# Tuning a minibinder against bleomycin resistance protein

The target, bleomycin resistance protein from Pseudomonadota: MRSNSVFKCVSGITKEFILNQTVIPQLRIISATVSLPFYVEGLGFSVDWKHQFEPSFPLFIQLTRKDQVIFLTEHTGDCQVGGAVYFIVPDVDNCYSEFTNRGITTIEAPQDTPWGTREMVVTDPDGNRLRFATH

The starting binder, 72 residues long: QSALERTLGQLSRFLIRQNPGGTLLSEEEVEAIMAEHFRQRGESFDTSRRRDRRLFDIFFYLHYLAYDEKNQ

Backbone model:
Amino acid sequence: MRSNSVFKCVSGITKEFILNQTVIPQLRIISATVSLPFYVEGLGFSVDWKHQFEPSFPLFIQLTRKDQVIFLTEHTGDCQVGGAVYFIVPDVDNCYSEFTNRGITTIEAPQDTPWGTREMVVTDPDGNRLRFATH
Amino acid sequence: QSALERTLGQLSRFLIRQNPGGTLLSEEEVEAIMAEHFRQRGESFDTSRRRDRRLFDIFFYLHYLAYDEKNQ
Repeated sequence: MRSNSVFKCVSGITKEFILNQTVIPQLRIISATVSLPFYVEGLGFSVDWKHQFEPSFPLFIQLTRKDQVIFLTEHTGDCQVGGAVYFIVPDVDNCYSEFTNRGITTIEAPQDTPWGTREMVVTDPDGNRLRFATH
Repeated sequence: QSALERTLGQLSRFLIRQNPGGTLLSEEEVEAIMAEHFRQRGESFDTSRRRDRRLFDIFFYLHYLAYDEKNQ
């Protein structure tokens, strides 16, 4: 019936854990209930995995958008709100259109910079600044 | 729920059972707990492989975060 069952996958580990990115920004969030809709539905990130060590513990989350990975953490002891990440993207104007069409309002629209890029800033619910730039 | 997310959850529950005192475990102790978890499932675990090393690094960090949260 199933003709190509030559190999079994016995590991519970998926290939998404193997990252091409060797530095992963980590941002503090207060509540994933607030932040996940912002990042997933608003900015188009996918949740790769999330982890809660025990019930009701703070969440730790890996997100990816366009092959760019970040961590979000509700944990209090490692980093603080108001972080920043710089994303290099092929077309920041397209990102702007996508994010605004998805309902994001906390955007400083793309502007040309004196140093030769075009950049916008998205501010998340915790004051983290996500800068998107086309070079 | 991804397979990685299920694995991390299983490891957490196993570590909690193996560490009833809730102490901060050493890297060697966490690695041994992880190796035993996979051994019981008939799976290999070898931190000389990139995947297993990354799983260990993330899981050890998650253990540290949980310990820190409990002891603030």

The site combines target strand residues, including Trp49, Lys50, His51 and Phe60, with loops bearing Phe17, Ile18, Leu19, Phe53, Glu54 and Phe57. The binder meets this aromatic-rich surface mainly through its first and third helices.

All structures and binding outcomes here are computed, not measured. Each trial mutates the working design, the best binder so far, and is compared with it.

## Trial 1

Problem: Binder Ile58, in helix 3, rests against target Phe17 and Trp49. Does isoleucine 58 to methionine improve or worsen predicted binding?

Solution: Neither; it looks neutral, and isoleucine stays. Methionine keeps both contacts and reaches target Phe71, so either hydrophobic side chain seems adequate.

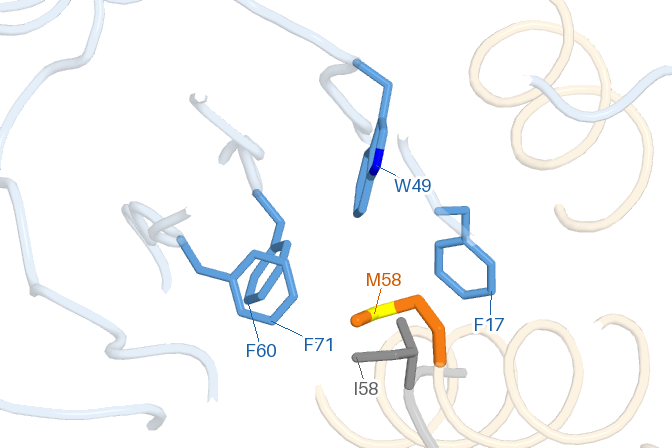
Isoleucine 58 (gray) to methionine (orange), with target Phe17, Trp49, Phe60 and Phe71 in blue. The close-ups each come from a single predicted structure, whose polar contacts are dashed; the discussion ignores those that don't recur across predictions.

## Trial 2

Problem: Binder Arg54, in helix 3, touches target Phe17 and hydrogen-bonds to the Leu19 backbone. Does arginine 54 to glutamine strengthen the binder's hold?

Solution: Yes, predicted binding strengthens, and the mutation is kept. Glutamine preserves both interactions and adds target Ile18. A shorter, neutral side chain may fit this loop better.

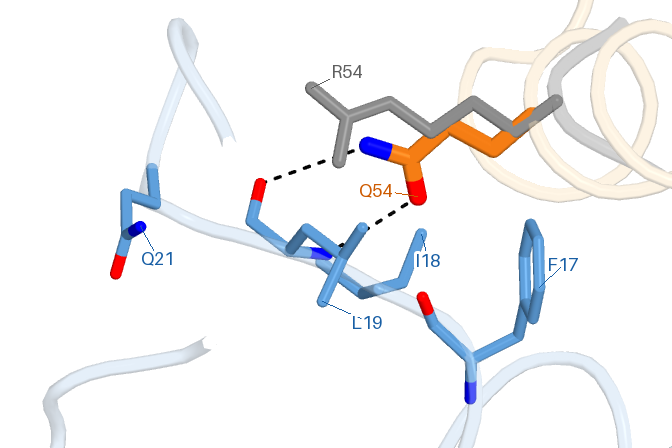
Arginine 54 to glutamine, with target Phe17, Ile18 and Leu19.

## Trial 3

Problem: Binder Ala66, in helix 3, lies against target Phe53 and Phe57. Is alanine 66 to tyrosine worth pursuing?

Solution: Not for predicted binding, which is about unchanged, so alanine stays. Tyrosine adds packing and a hydrogen bond with target Glu54, but binder Ile16 loses that residue and binder Gln72 loses its bond to target Thr76. These changes may cancel.

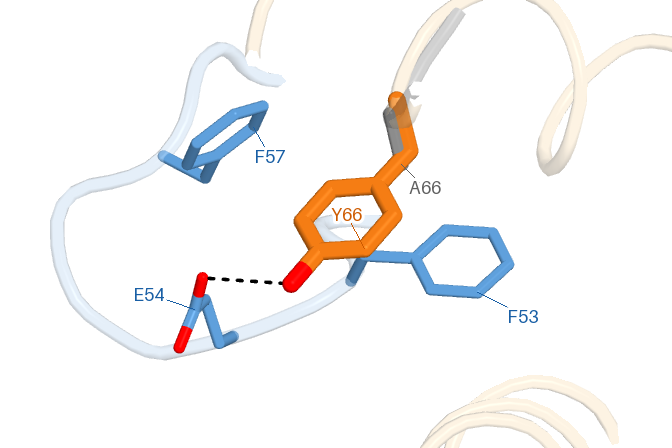
Alanine 66 to tyrosine, with target Phe53, Glu54 and Phe57.

## Trial 4

Problem: Binder Phe38, in helix 2, touches target Ile13, while binder Leu62, in helix 3, meets target Trp49, His51 and Phe60. How do phenylalanine 38 to leucine and leucine 62 to isoleucine affect the bound state?

Solution: The modelled complex is greatly destabilised, and both are dropped. Leu38 has no stable contact, while Ile62 keeps its partners and adds target Phe53. Binder Glu5 loses its bond to the target Lys50 backbone. Neither mutation can be blamed alone.

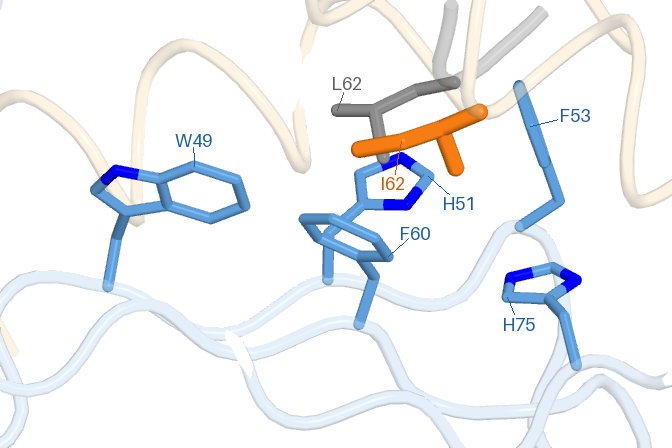
Leucine 62 to isoleucine, with target Trp49, His51, Phe53 and Phe60.

## Trial 5

Problem: Binder loop residue Glu43 grazes target Cys9 and Val10, and binder Leu62 sits against target Trp49, His51 and Phe60. Do glutamate 43 to methionine and leucine 62 to serine cost us anything?

Solution: Yes, much predicted binding is lost, and the pair is discarded. The binder cannot be placed reliably, so its contacts are unknown. Small, polar serine may suit the aromatic patch poorly, but its effect is not isolated.

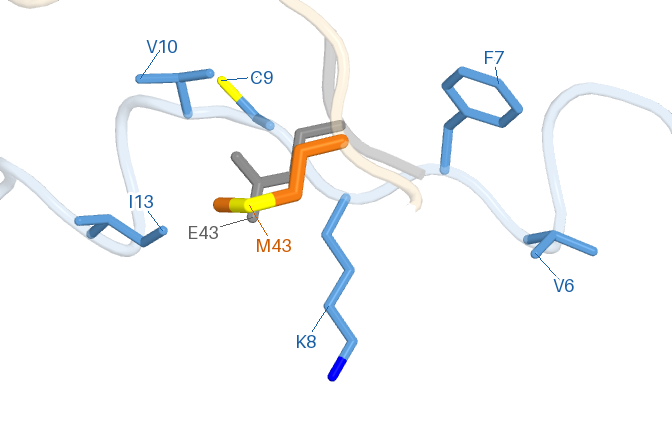
Glutamate 43 to methionine, with target Phe7, Cys9 and Val10.

## Trial 6

Problem: Binder Ala3, in helix 1, brushes target Ile13 and Glu16. Is predicted binding lower or higher after alanine 3 to valine?

Solution: Lower, so alanine stays. Valine settles against target Ile13, but the binder shifts and its Phe38 loses that same residue. The added bulk may disturb the fit.

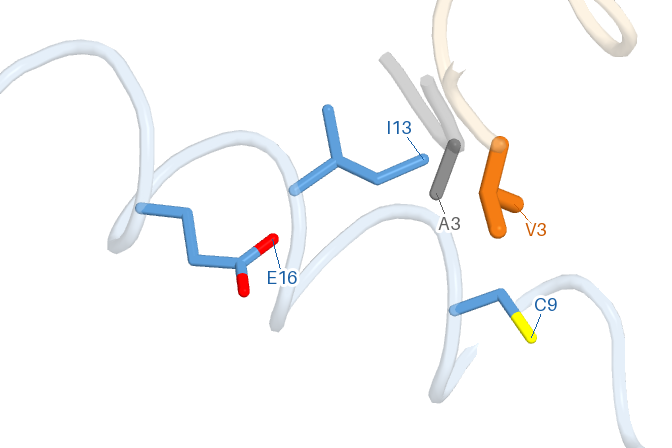
Alanine 3 to valine, with target Cys9, Ile13 and Glu16.

## Trial 7

Problem: Binder Ile58 contacts target Phe17 and Trp49. Does isoleucine 58 to aspartate improve or worsen predicted binding?

Solution: It worsens it, and isoleucine remains. Aspartate finds no lasting partner and the binder moves. Since methionine is tolerated, these rings probably need a hydrophobic neighbour rather than a short, charged one.

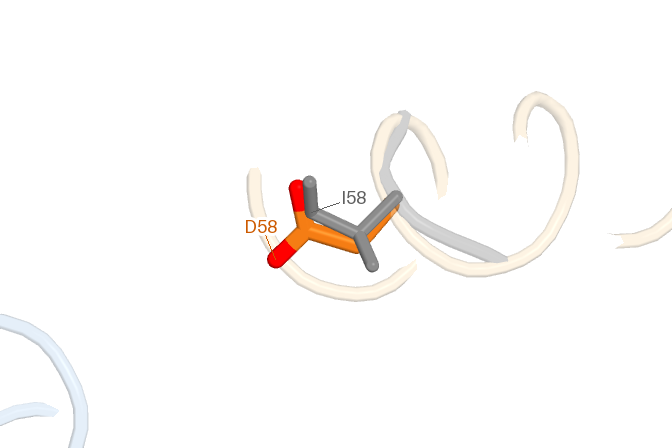
Isoleucine 58 to aspartate, with the old binder overlaid on the new pose and no target residue near enough to draw.

## Trial 8

Problem: In helix 3, binder Tyr61 touches target Phe60 and Asp78 and hydrogen-bonds to Gln26 and Asp78. Binder Lys70 forms a salt bridge with target Glu54 and touches Phe57. Do tyrosine 61 to histidine and lysine 70 to arginine strengthen the hold?

Solution: Yes, predicted binding strengthens, and both join the working design. His61 retains only target Phe60 in this model, while Arg70 keeps lysine's interactions. Binder Leu62 and His63 gain target Phe53, suggesting a better-seated helix, though neither mutation earns the credit alone.

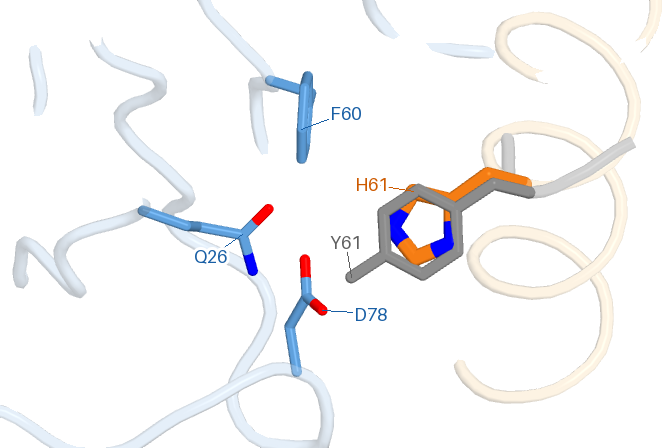
Tyrosine 61 to histidine, with target Gln26, Phe60 and Asp78.

## Trial 9

Problem: Binder Leu8, in helix 1, leans on target Trp49, and binder Phe38 now only skims target Ser11. Is leucine 8 to isoleucine with phenylalanine 38 to valine worth pursuing?

Solution: No, it is predicted to bind worse. Ile8 adds target His51 and Val38 meets target Ile13, but binder Gln54 loses target Ile18 and binder His63 loses target Phe53. These mixed changes offer no clear explanation.

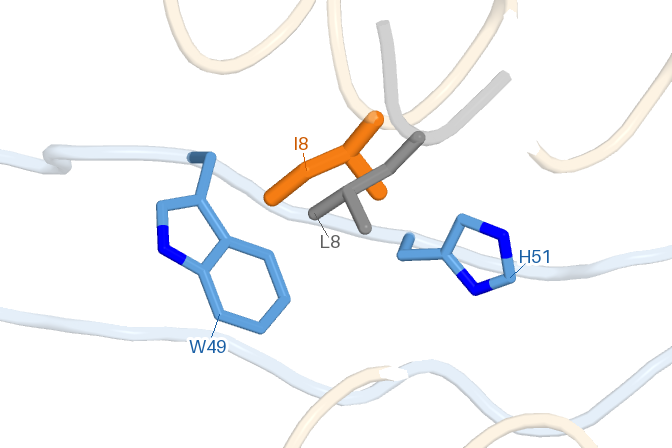
Leucine 8 to isoleucine, with target Trp49 and His51.

## Trial 10

Problem: Binder Glu69, in helix 3, lies against target Phe57 and Pro58. How would you characterise the impact of glutamate 69 to tyrosine?

Solution: The modelled bound state is stabilised, and tyrosine is carried forward. The partners are unchanged, but an aromatic ring probably complements phenylalanine and proline better than a carboxylate does.

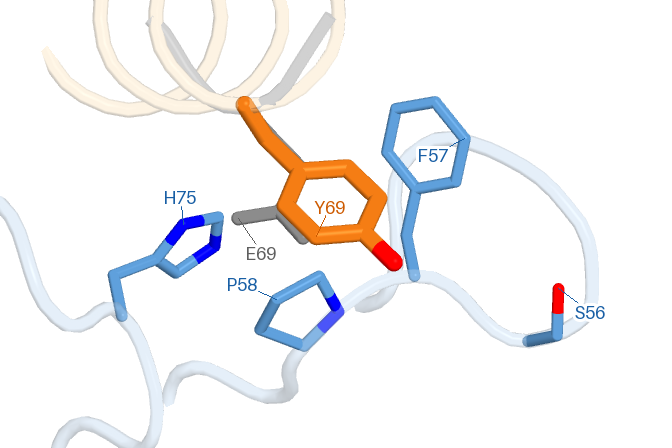
Glutamate 69 to tyrosine, with target Phe57 and Pro58.

## Trial 11

Problem: Binder Gln54 now nestles against target Ile18 and Leu19, hydrogen-bonding to the backbone of each. Does glutamine 54 to isoleucine cost us anything?

Solution: Yes, predicted binding falls, so glutamine stays. Isoleucine merely grazes target Phe17. Its side chain cannot form hydrogen bonds, which likely contributes to the loss.

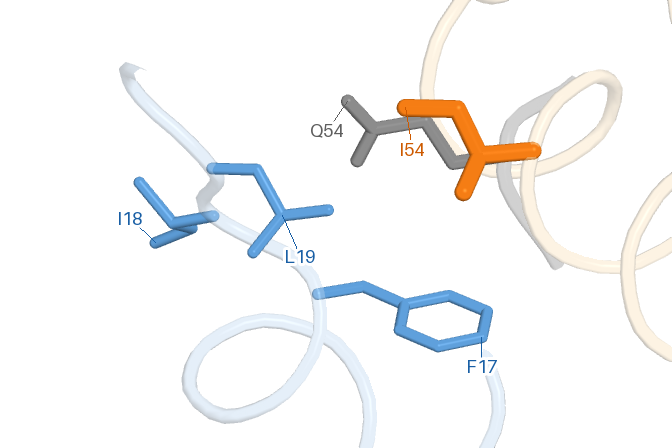
Glutamine 54 to isoleucine, with target Phe17, Ile18 and Leu19.

## Trial 12

Problem: Binder Ala66 touches target Phe53 and Phe57. Is predicted binding lower or higher after alanine 66 to phenylalanine?

Solution: Lower, and alanine is retained. The ring keeps both partners, but binder Leu15 and Leu62 lose target Phe53, and binder Arg70 loses its salt bridge. Bulk may disrupt neighbours, a cost that tyrosine's hydrogen bond perhaps offsets in trial 3.

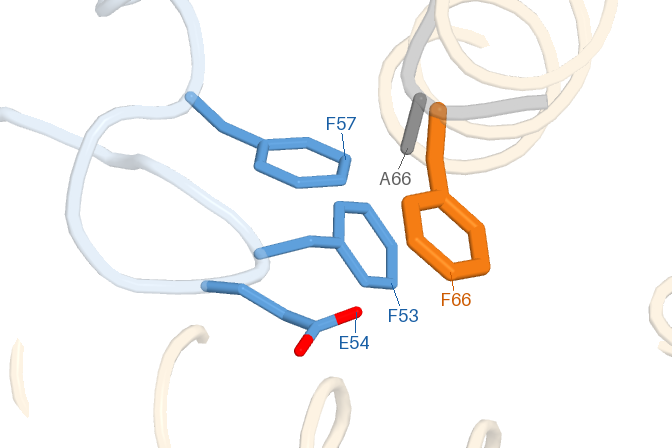
Alanine 66 to phenylalanine, with target Phe53, Glu54 and Phe57.

## Trial 13

Problem: Binder Leu65, in helix 3, meets target Phe60, His75 and Asp78. Does leucine 65 to glycine improve or worsen predicted binding?

Solution: It worsens it sharply, so leucine stays. Glycine makes no stable contact, and the binder repositions. Removing the side chain probably leaves a gap and may loosen the helix.

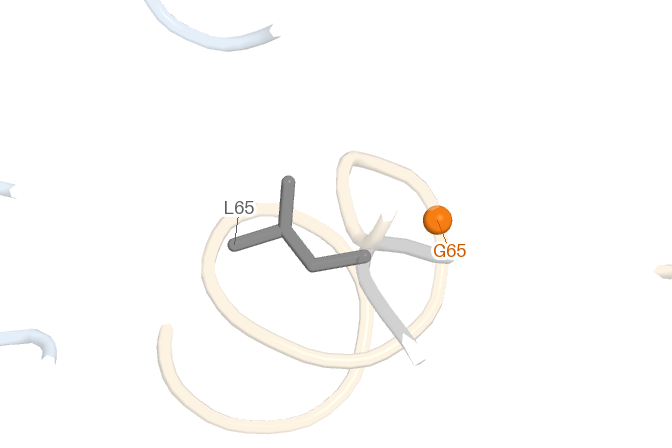
Leucine 65 to glycine, with the old binder overlaid on the new pose and no target residue near enough to draw.

## Trial 14

Problem: Binder Gln54 bonds to the target backbone at Ile18 and Leu19. Does glutamine 54 to arginine, the starting residue, strengthen the hold?

Solution: No, predicted binding weakens, and glutamine remains. Arginine touches target Phe17 and keeps the Leu19 bond but loses Ile18. As in trial 2, engaging Ile18 appears to matter.

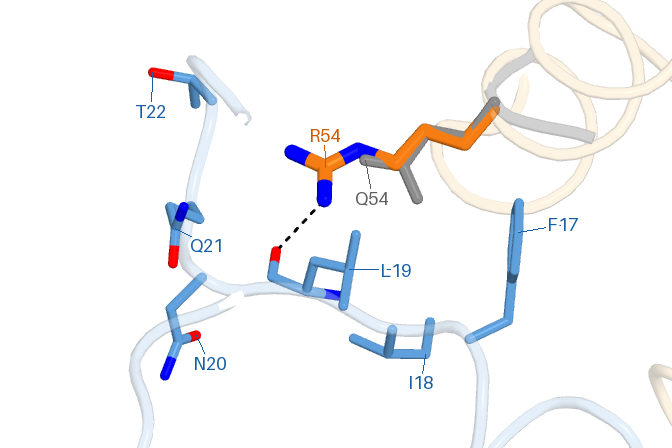
Glutamine 54 to arginine, with target Phe17, Ile18 and Leu19.

## Trial 15

Problem: Binder Gln54 presents an amide to target Ile18 and Leu19. Is glutamine 54 to asparagine worth pursuing?

Solution: No, it is expected to bind worse. Asparagine contacts target Phe17 and makes neither backbone bond. With one carbon fewer, it probably cannot carry the same amide far enough.

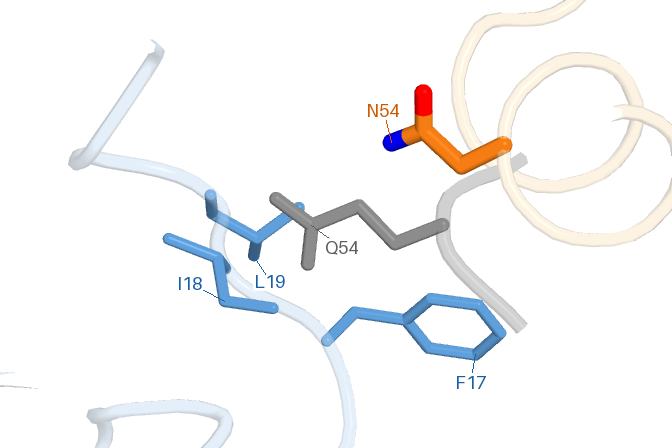
Glutamine 54 to asparagine, with target Phe17, Ile18 and Leu19.

## Trial 16

Problem: Binder Glu5, in helix 1, lies along target Trp49 and Lys50 and hydrogen-bonds to the latter's backbone. How does glutamate 5 to leucine affect the bound state?

Solution: The modelled complex is strongly destabilised, so glutamate stays. Leucine retains only target Trp49. Losing the backbone bond is a likely cause, perhaps along with lost attraction to the lysine's charge.

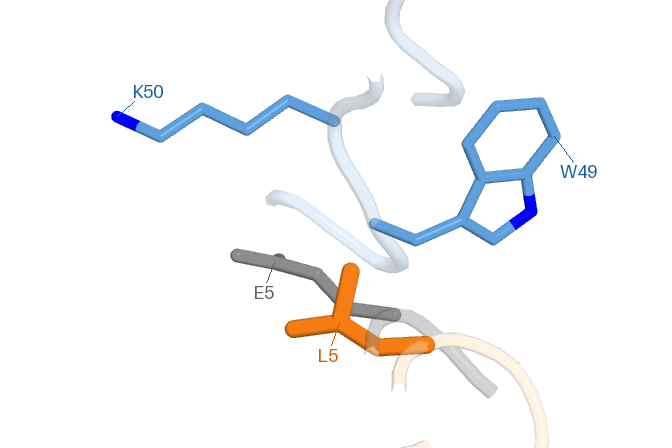
Glutamate 5 to leucine, with target Trp49 and Lys50.

## Trial 17

Problem: Binder Leu8 rests on target Trp49. Does leucine 8 to threonine cost us anything?

Solution: Yes, a great deal of predicted binding, and it is dropped. Threonine touches target His51 instead, while binder Leu62 and His63 lose target Phe53. It seems too short and polar to cover the tryptophan.

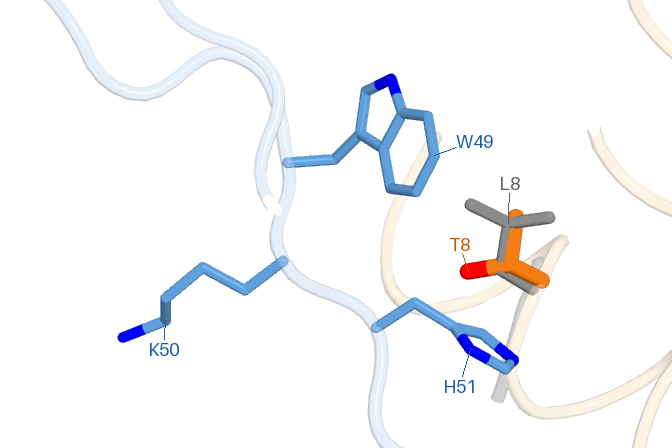
Leucine 8 to threonine, with target Trp49, Lys50 and His51.

## Trial 18

Problem: Binder Phe59, in helix 3, contacts target Phe53. Is predicted binding lower or higher after phenylalanine 59 to alanine?

Solution: Much lower, so phenylalanine stays. Alanine has no persistent contact, binder Leu15 loses target Phe53, and binder Glu5 loses target Lys50. The ring may also help position helix 1.

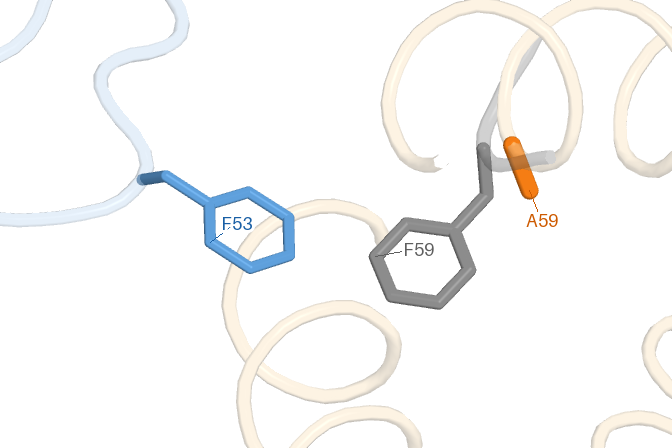
Phenylalanine 59 to alanine, with target Phe53.

## Trial 19

Problem: Binder Leu8 sits against target Trp49. Does leucine 8 to lysine improve or worsen predicted binding?

Solution: It worsens it greatly, and leucine remains. Lysine still reaches Trp49, but the binder shifts and its Ser2 loses a bond to the target Asp48 backbone. A charge is probably hard to accommodate here, even when contact survives.

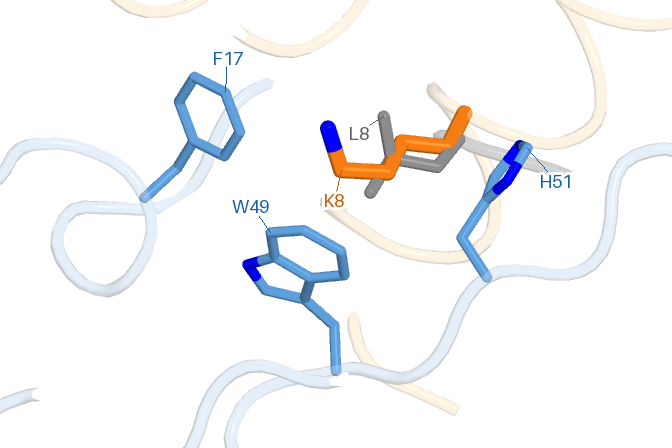
Leucine 8 to lysine, with target Phe17, Trp49 and His51.

## The resulting design

The best design overall: QSALERTLGQLSRFLIRQNPGGTLLSEEEVEAIMAEHFRQRGESFDTSRRRDRQLFDIFFHLHYLAYDYRNQ

It carries arginine 54 to glutamine, tyrosine 61 to histidine, glutamate 69 to tyrosine and lysine 70 to arginine, and is predicted to bind far better than the start. In its confidently modelled interface, binder His61 also hydrogen-bonds to target Asp78.

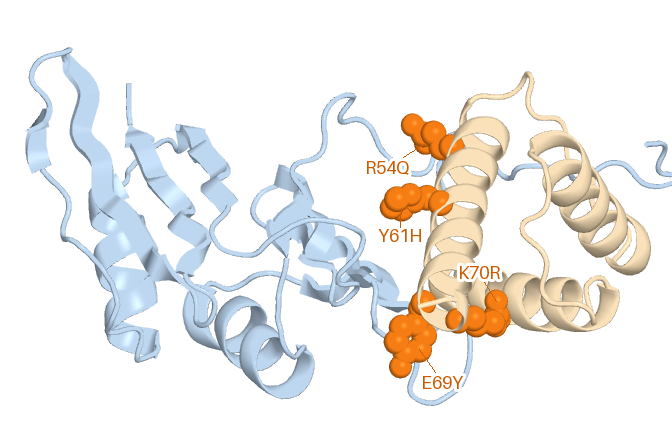
The final complex, with the target pale blue, the binder pale orange and side chains that differ from the start as orange spheres.

## What this target wants

The predictions favor hydrophobic cover for the target's rings: binder Leu8 and isoleucine or methionine at 58 against target Trp49, binder Phe59 against target Phe53, binder Leu65 against target Phe60, and binder Tyr69 against target Phe57 and Pro58. Binder Leu62 also looks worth keeping, although it is only changed alongside other mutations.

They also favor polar side chains that reach the target backbone: binder Glu5 for target Lys50, and binder Gln54 for target Ile18 and Leu19. Binder His61 and Arg70 are favored as a pair, facing target Asp78 and Glu54.

In the binder, the predictions argue against lysine or threonine at 8, aspartate at 58, stripping the side chain at 59 or 65, and giving up the hydrogen bonds at 5 or 54. Alanine is sufficient at 3 and 66, where the larger residues tried bring either no predicted gain or a loss.